A leucine in one of the target's loops sits among the side chains of a nanobody, with acidic residues close by. The target is an NYN domain-containing protein from Rhizobium, possibly a single domain of it.

Target sequence: MVTRYLFLDGGCLRARLNDISHRYCEGPPFKINWWSLSAGYEKIFYYDALPARKPSQSDEDFEVERQEVEQLHAKLATFDRFRVNEGDTRYRKGRGLEQKKVDVMIAVDMMIHTIRRNMTAASLLAGDADFTPLLNALSNEGMFVTLIHPPKASKELLAAADARRPITVKQVYDWLDASFQARFGSFPIPSYADASHDGNCQHIWSDDLLGIEVWCHLIDNTIWASWPAPERSDRLNLRGGNWKNTRLIACDDYGVELPAELQSEFKHL

Starting nanobody sequence: QVQLQESGGGLVQAGGSLRLSCAASGNTDNIYAMGWYRQAPGKEREFVAAIFILGYANYADSVKGRFTISRDNAKNTVYLQMNSLKPEDTAVYYCASRSSKYWGQGTQVTVSS

Predicted starting complex, target first:
């Protein structure tokens, strides 16, 4: 029997969602389709803290923030398979907000479930290097741990996991509620293939920083962007998005800079 | 702006090893990709290696298998481990990112035969 548990650092998830929302959307925090995020897991443990008032924060702004977090926790608590665990947040002069109990709660729970054999595999959504000893302990107990992580997670944390799944912009899009997905317009579909064009590539340029040749063309009203896949013999292709989203995915998920100037070539896209 | 500081160069005999470091400072929140380049006397600057945002690497054919690029996001530092060095690797090595304003001073690597 395969039993998979998901452990979510709510602060880490929120920070990643807010970063993407701020950079790509002008609007409110993203609504998550929690069933999409939780697919394939028998139990989901969500760890978070209620906000602490910052010294510079108005009473009104703090109350709105607190109510939003409380409403989220209450909503998650009504879901099958979900358990919500609240820790503390405190403000420390010179260090900002710190979430002390959340990390300990995650570590205790994951070790208990591992030792008791309640799960056969675990996923941890986190990015803080302080989780490195936990991942090492779980591995020493024979638990297979997948780390779901922000792109800039520490080398030590990444090395301690058995598998790594970065929280890419595409992954966040796939987790979004359908109403929020609709606000983005067309997102490109990434794929790996030996060739991304038929020899009629309209634009070829060198990305001098990465040492790769980038191809872009429009075929049957469909945008293609392509470059050699790192550590592979084939190419990474982004197909079917509008130009704005293709540039965003290329940059944020792959580090490839695509020229904004080509927007005029793709005027309906 | 991002400032980059290269270090770790030196004199080494053929077959030896060196490890170069590139420390980034300033506004590092949007550093997605970083790379290493080199310029030998009388030659154009050439690509050596790059590391993508998600940790994947790309290498010039001339260094593939001998050089390894890696990243420590906590320290905002990129490393170039250079093994099995050849006299042809002699050059000033520079690091770069998309956020950096200009090439730094670089670090000299000299490989004697």
């Amino acid at each position: 029997m395969v039993t998979r548990y998901l452990f979510l650092d709510g602060g880490c998830l929120r920070a990643r969602l807010n970063d993407i929302s701020h950079r790509y959307c002008e609007g409110p925090p993203f609504k998550i389709n929690w069933w999409s995020l939780s697919a394939g897991y028998e139990k989901i443990f969500y760890y978070d803290a209620l906000p602490a008032r910052k010294p510079s924060q108005s009473d009104e702004d703090f109350e709105v923030e607190r109510q939003e977090v409380e409403q989220l926790h209450a909503k998650l608590a009504t879901f099958d398979r979900f358990r919500v665990n609240e820790g503390d947040t405190r403000y420390r002069k010179g260090r900002g907000l710190e979430q002390k109990k959340v990390d300990v709660m995650i570590a205790v729970d994951m070790m208990i479930h591992t030792i008791r054999r309640n799960m056969t595999a675990a996923s941890l959504l986190a990015g803080d290097a302080d989780f490195t000893p936990l991942l090492n302990a779980l591995s020493n107990e024979g638990m297979f741990v997948t780390l779901i992580h922000p792109p800039k997670a520490s080398k030590e944390l990444l090395a301690a996991a058995d598998a790594r799944r970065p929280i890419t912009v595409k992954q966040v899009y796939d987790w979004l509620d359908a109403s929020f997905q609709a606000r983005f317009g067309s997102f490109p579909i990434p794929s790996y293939a030996d060739a991304s064009h038929d020899g009629n590539c309209q634009h070829i340029w060198s990305d001098d920083l990465l040492g790769i040749e980038v191809w872009c063309h429009l075929i049957d009203n469909t945008i293609w962007a392509s470059w050699p896949a790192p550590e592979r013999s084939d190419r990474l292709n982004l197909r079917g998005g509008n130009w704005k989203n293709t540039r965003l995915i290329a940059c944020d998920d792959y580090g490839v800079e695509l020229p904004a100037e080509l927007q005029s070539e793709f005027k309906h896209l | 702006q991002v400032q980059l500081q290269e270090s770790g160069g030196g004199l080494v005999q053929a077959g030896g090893s060196l490890r170069l470091s590139c420390a980034a400072s300033g506004n590092t929140d949007n550093i997605y990709a970083m790379g290493w380049y080199r310029q030998a006397p009388g030659k154009e600057r050439e690509f050596v290696a790059a590391i993508f945002i998600l940790g994947y690497a790309n290498y010039a054919d001339s260094v593939k298998g001998r050089f390894t690029i890696s990243r420590d996001n906590a320290k905002n530092t990129v490393y170039l481990q250079m093994n099995s060095l050849k006299p042809e690797d002699t050059a000033v090595y520079y690091c770069a990112s998309r956020s950096s304003k200009y090439w730094g001073q670089g670090t000299q690597v000299t490989v004697s035969s």

Residues are numbered sequentially along each chain. All structures, gains and losses here are computed estimates, not measurements.

That leucine, the target's Leu210, meets the binder's Phe47, Ala50 and Phe52. The binder's CDR2 also reaches target Pro151, Pro166 and Pro230, while CDR1 lies by target Arg23 and Asp252. Each candidate changes the binder and is compared with the reference, the best design so far.

## Candidate 1

Problem: Does the G35W+L54I variant lose predicted affinity for the target?

Solution: Yes, predicted affinity falls, and no reliable pose emerges. Gly35 in CDR1 only grazes target Leu209, while Leu54 in CDR2 rests on target Pro151 and Pro166. Tryptophan may crowd the first site, or isoleucine may fit the second poorly. Neither change is kept.

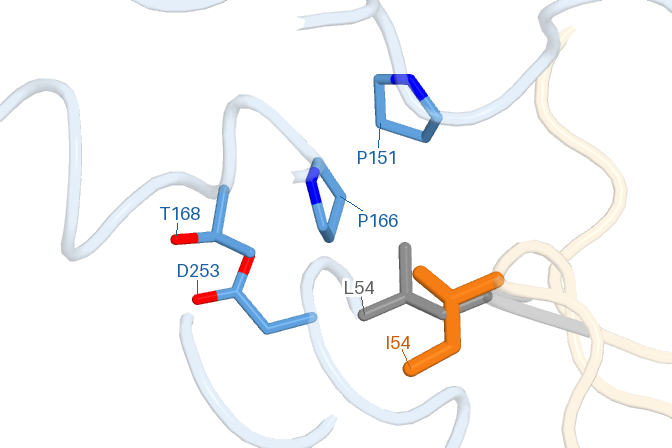
L54I, laid onto the earlier pose near target Pro151 and Pro166, with the old side chain gray, the new one orange and target residues blue. Throughout, dashed lines are the polar contacts of just the one model drawn; the discussion ignores those that don't recur across predictions.

## Candidate 2

Problem: Could N58V boost the binder's affinity?

Solution: No, it is predicted to reduce binding. Asn58 in CDR2 hydrogen-bonds to the backbone of target Leu210 and Gly211. Valine's side chain cannot do this, which may explain why the variant has no dependable pose. Asn58 stays.

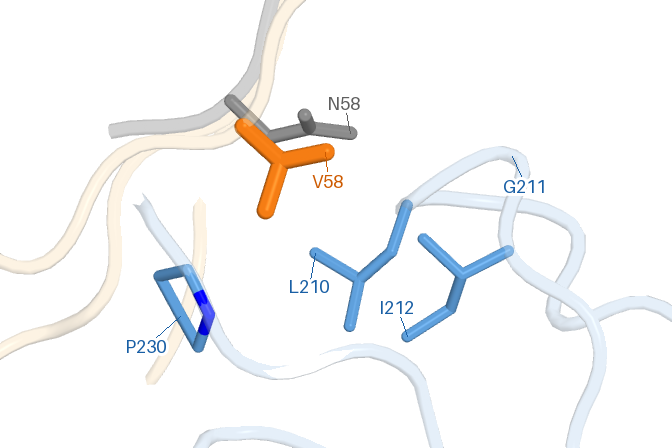
N58V beside target Leu210, Gly211 and Ile212.

## Candidate 3

Problem: What would you expect if G35K were applied to the binder?

Solution: Expect weaker binding, with an uncertain pose. Lysine puts a long, charged chain where glycine just brushes target Leu209. Together with the tryptophan result, this suggests limited room at position 35. The reference stands.

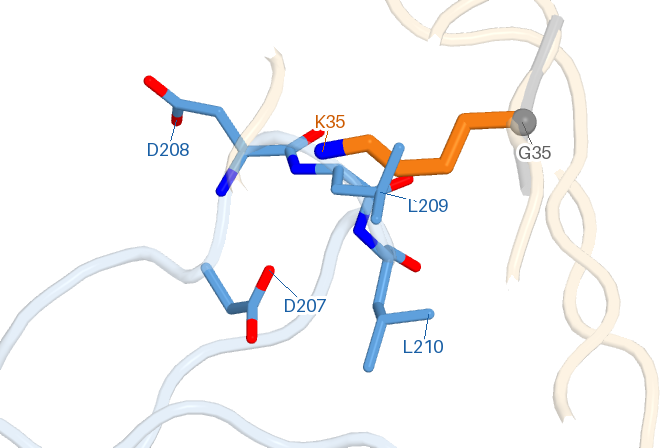
L209 and its target neighbors Asp208 and Leu210, with G35K laid onto the earlier pose.

## Candidate 4

Problem: Does the F52I variant lose predicted affinity?

Solution: No, it makes a large predicted gain. Phe52 in CDR2 lies against target Leu210, Pro230 and Tyr254, whereas isoleucine settles against Tyr254 and Gly255. The binder's Asn73 also gains a hydrogen bond to the backbone of target Pro151. The compact, branched side chain may let the binder seat better. This becomes the reference.

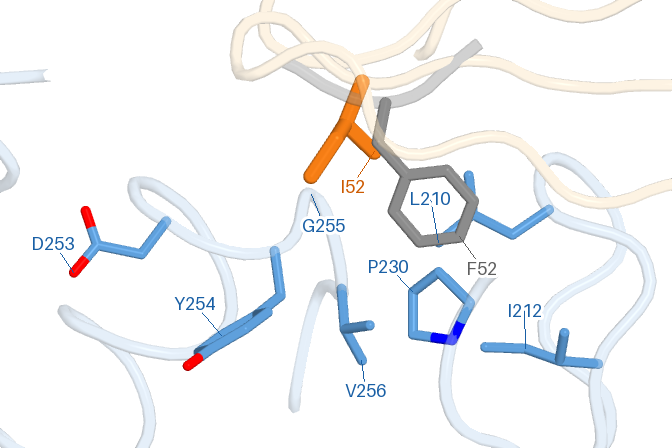
F52I among target Leu210, Pro230, Tyr254 and Gly255.

## Candidate 5

Problem: Could Y32K+Y56W strengthen binding?

Solution: Yes, it is predicted to boost binding. Tyr32 in CDR1 lies against target Arg23, Cys251 and Asp252. Lysine keeps the latter two contacts and forms a salt bridge with Asp252, despite sitting near the positive Arg23. In CDR2, Trp56 retains tyrosine's contact with target Pro230 and extends to Tyr254. Either change could be responsible, and both enter the reference.

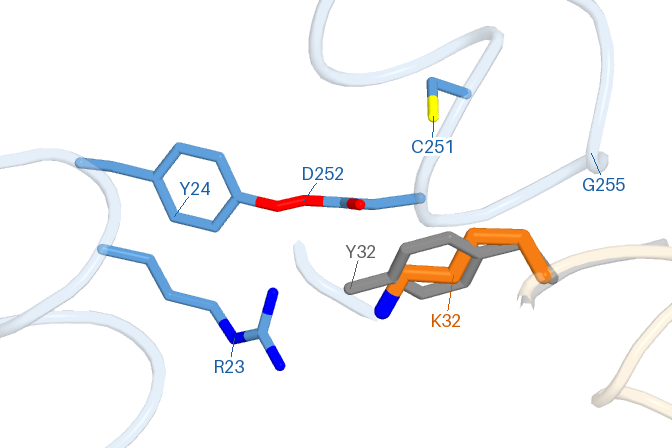
Y32K near target Arg23, Cys251 and Asp252.

## Candidate 6

Problem: What would you expect from A50V+L54G+A96S?

Solution: Expect much weaker binding, with no trustworthy pose. Glycine removes the side chain that now covers target Pro151, Pro166 and Asp253, a plausible cost. However, Ala50 in CDR2 touches target Leu210 and Ala96 in CDR3 grazes Leu209, so those changes could also matter. All are dropped.

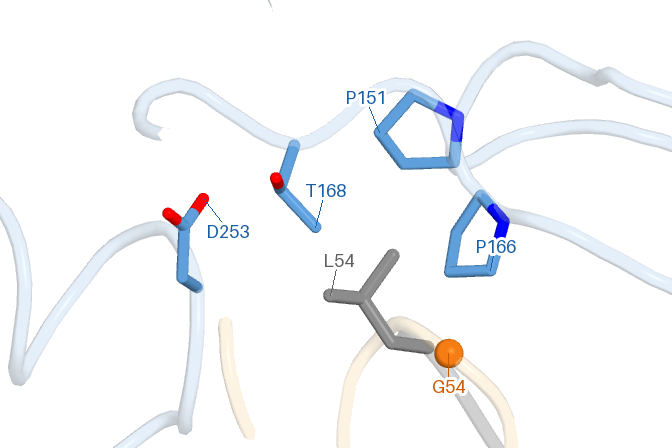
L54G, laid onto the earlier pose near target Pro151, Pro166 and Asp253.

## Candidate 7

Problem: Does N30F+K32T+R98Y cost the binder affinity?

Solution: Yes, the predicted loss is large, and the pose is unresolved. Asn30 in CDR1 hydrogen-bonds to target Arg23, Lys32 pairs with target Asp252, and Arg98 in CDR3 forms salt bridges with target Asp207 and Glu257. Removing both positive charges probably suits this acidic surface badly. The reference is unchanged.

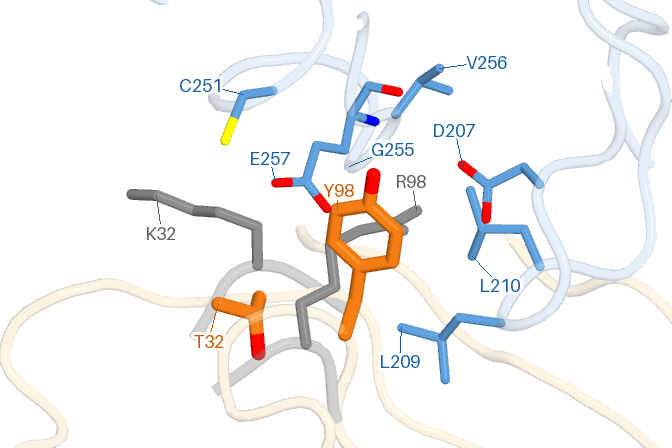
R98Y and K32T, laid onto the earlier pose near target Asp207, Cys251 and Glu257.

## Candidate 8

Problem: Could A33Y+L54Y+W56Y raise affinity?

Solution: No, predicted binding drops sharply, and the model cannot place the binder reliably. Ala33 in CDR1 skims target Leu209, Leu210 and Gly255, where a ring may not fit. Tyr54 brings a polar hydroxyl toward the target's prolines, and Tyr56 may give up the reach to target Tyr254. The effects cannot be separated, and nothing is kept.

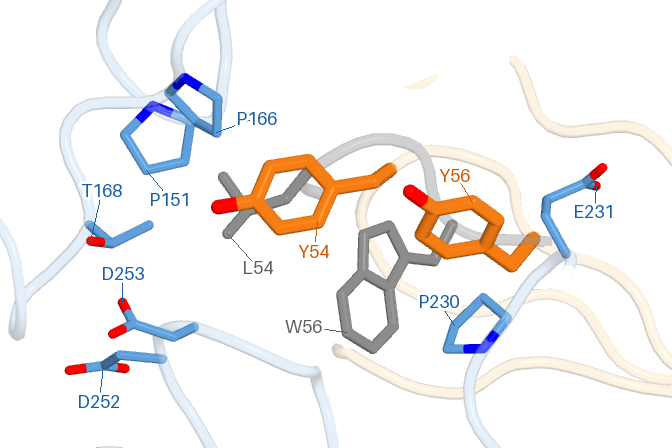
L54Y and W56Y near target Pro151, Pro166 and Pro230.

## Candidate 9

Problem: What would you expect if D29E+A50V were introduced?

Solution: Expect far weaker binding. Position 29 in CDR1 only grazes target Lys152 with either acid. Val50 adds target Leu209 to alanine's contact with Leu210, while the binder's Ile52 loses touch with target Gly255. These small shifts do not explain so large a drop. The reference stays.

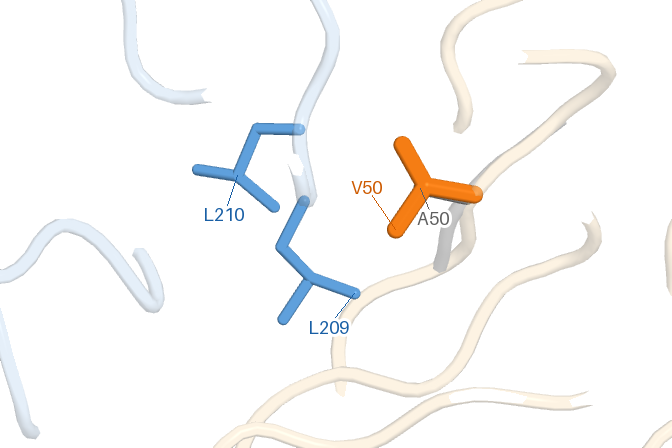
A50V beside target Leu209 and Leu210.

## Candidate 10

Problem: Does the L54A+A57S variant lose affinity?

Solution: Yes, it is predicted to lose a great deal. Ala54 leaves target Pro151 and Pro166 and only brushes Asp253. Ser57 in CDR2 loses alanine's faint contact with target Pro230. The binder's Trp56 also parts from target Tyr254, and Asn73 loses its bond to target Pro151, suggesting that CDR2 and its surroundings loosen. Both changes are discarded.

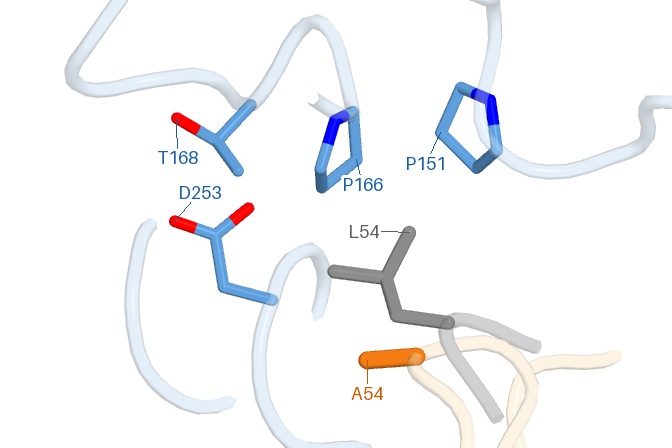
L54A near target Pro151, Pro166 and Asp253.

## Candidate 11

Problem: Could I52L improve binding?

Solution: No, it greatly reduces predicted binding. In the current reference, Ile52 touches target Leu210, Tyr254 and Gly255, and leucine misses Gly255. That difference alone hardly explains the drop. Isoleucine outperforms both leucine and phenylalanine, so branching next to the backbone may suit this spot. Ile52 remains.

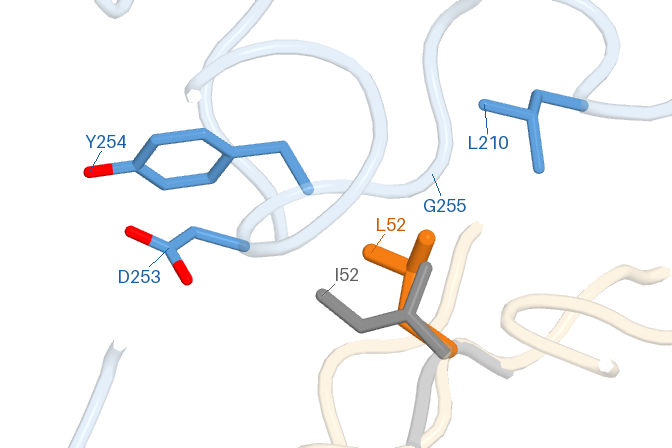
I52L among target Leu210, Tyr254 and Gly255.

## Candidate 12

Problem: What would you expect of G35S+R98Y?

Solution: Expect much weaker binding and no credible pose. Arg98 pairs with target Asp207 and Glu257, leans on Leu209 and hydrogen-bonds to the backbone of Gly255. Tyrosine offers bulk without the charge. Serine also adds a side chain beside target Leu209, so either change may contribute. Neither carries forward.

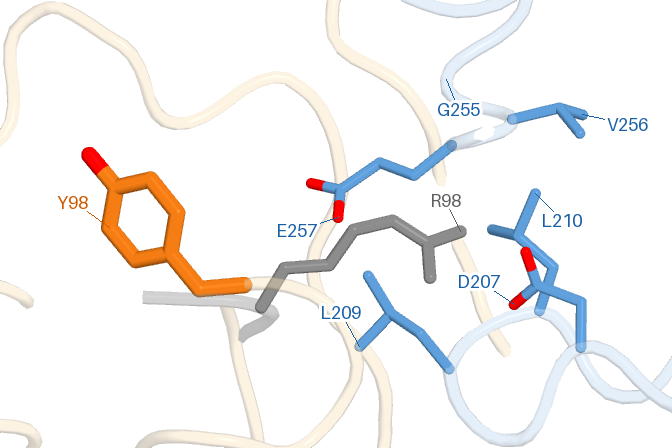
R98Y near target Asp207, Leu209 and Glu257.

## Candidate 13

Problem: Is affinity lost with A33G+L54V?

Solution: Yes, predicted affinity falls steeply. Gly33 keeps only a light touch on target Leu209, losing Leu210 and Gly255. Val54 withdraws from the target's prolines and just grazes Asp253. Both changes shrink side chains and probably leave gaps. The reference holds.

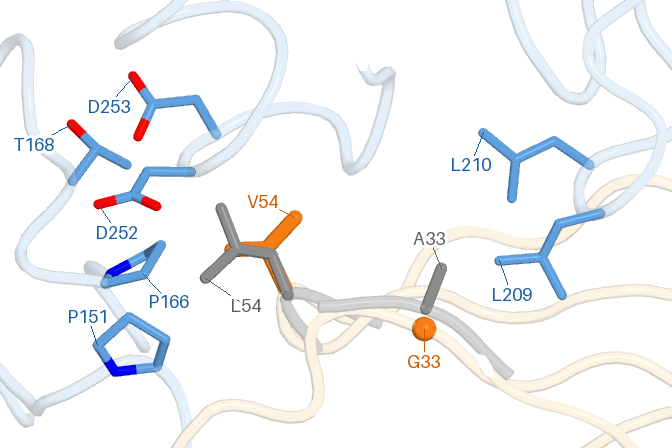
L54V and A33G near target Pro151, Pro166, Leu209 and Leu210.

## Candidate 14

Problem: Could L54V on its own boost binding?

Solution: No, predicted binding is much weaker. Valine only skims target Pro151, Pro166 and Asp253, where leucine rests firmly, and the binder's Trp56 loses target Tyr254. This isolated change suggests that position 54 needs enough length to reach the prolines. It is not kept.

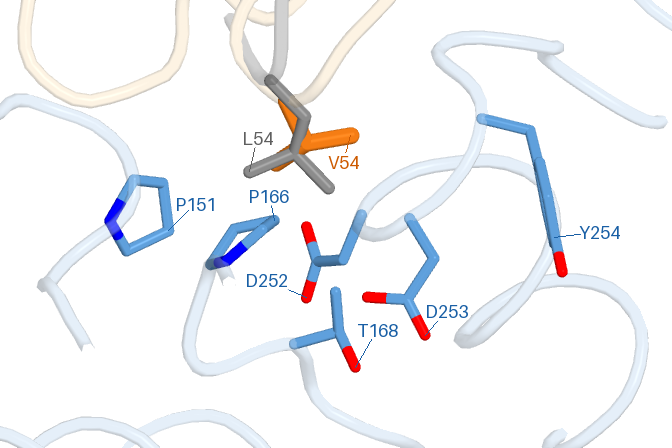
L54V near target Pro151, Pro166 and Asp253.

## Candidate 15

Problem: What would you expect from N30S+A50E+R98Q?

Solution: Expect a large loss of binding, with the pose in doubt. Serine may be too short to replace Asn30's bond to target Arg23. Glutamate puts a charge by the nonpolar target Leu210, and glutamine cannot form Arg98's salt bridges. Any of these could hurt, and all are rejected.

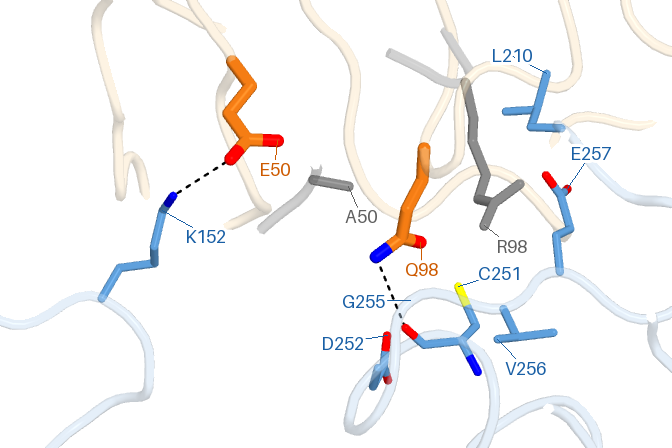
R98Q and A50E near target Leu210, Gly255 and Glu257.

## Candidate 16

Problem: Does the A50V+L54F+A57T variant lose affinity?

Solution: No, it gains predicted affinity. Phe54 keeps leucine's contacts and spreads onto target His149, Pro150, Ile167 and Thr168. Where Ala57 grazes target Pro230, Thr57 hydrogen-bonds to target Glu231 through backbone and side chain. Val50 stays on target Leu210.

Nearby, the binder's Ile53 gains target Asp253 and Arg71 bonds to the backbone of target Pro151, while Tyr37 loses its bond to target Asp208 and Ile52 leaves target Gly255. The broader packing and new hydrogen bonds plausibly outweigh these losses, though no single change can take the credit. All three are kept.

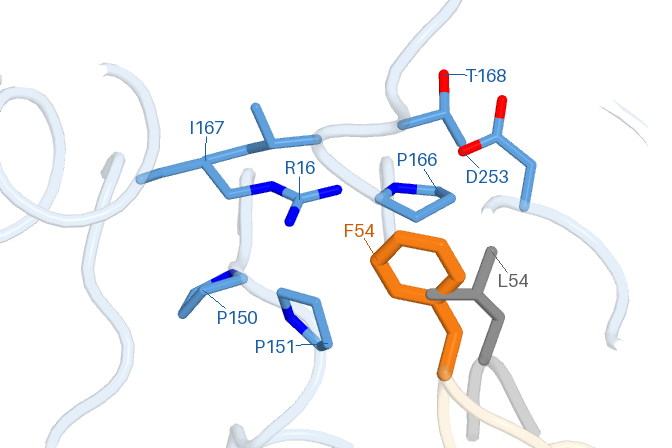
L54F among target Pro150, Pro151, Pro166, Ile167 and Thr168.

## What the predictions favor

The best design carries Y32K+A50V+F52I+L54F+Y56W+A57T. It has a confidently modelled interface and is predicted to bind far better than the start.

Final nanobody sequence: QVQLQESGGGLVQAGGSLRLSCAASGNTDNIKAMGWYRQAPGKEREFVAVIIIFGWTNYADSVKGRFTISRDNAKNTVYLQMNSLKPEDTAVYYCASRSSKYWGQGTQVTVSS

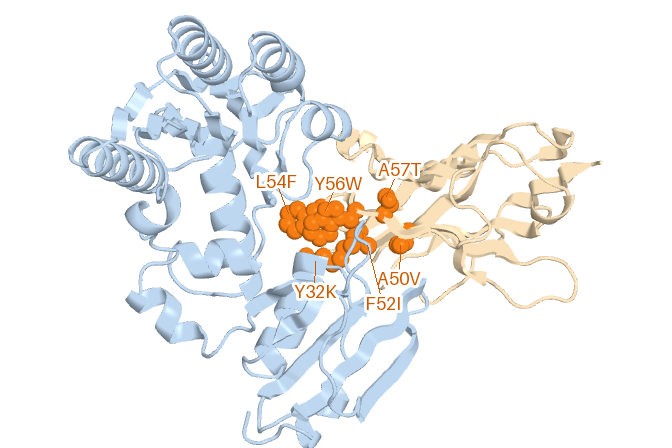
The final complex, with the target pale blue, the binder pale orange and side chains that differ from the start as orange spheres.

The predictions favor a largely hydrophobic CDR2. Isoleucine at binder position 52, against target Tyr254, is the only gain traced to a single change. Position 54 appears to want a large nonpolar side chain over target Pro151 and Pro166, and Trp56 covers target Pro230 and Tyr254. Framework Tyr37 and Phe47, with a small nonpolar residue at 50, enclose the target's Leu209 and Leu210.

Around this core, the favored binder places Arg98 by target Asp207 and Glu257, and Lys32 by target Asp252. Its Asn58 bonds to the backbone of target Leu210, Thr57 to target Glu231, and Asn30 to target Arg23.

The predictions argue against leucine or phenylalanine at 52, shortening 54, valine at 58 and lysine at 35. Other replacements of Gly35, and any replacement of Ala33 or Arg98, also fare poorly, though only in combination with other changes.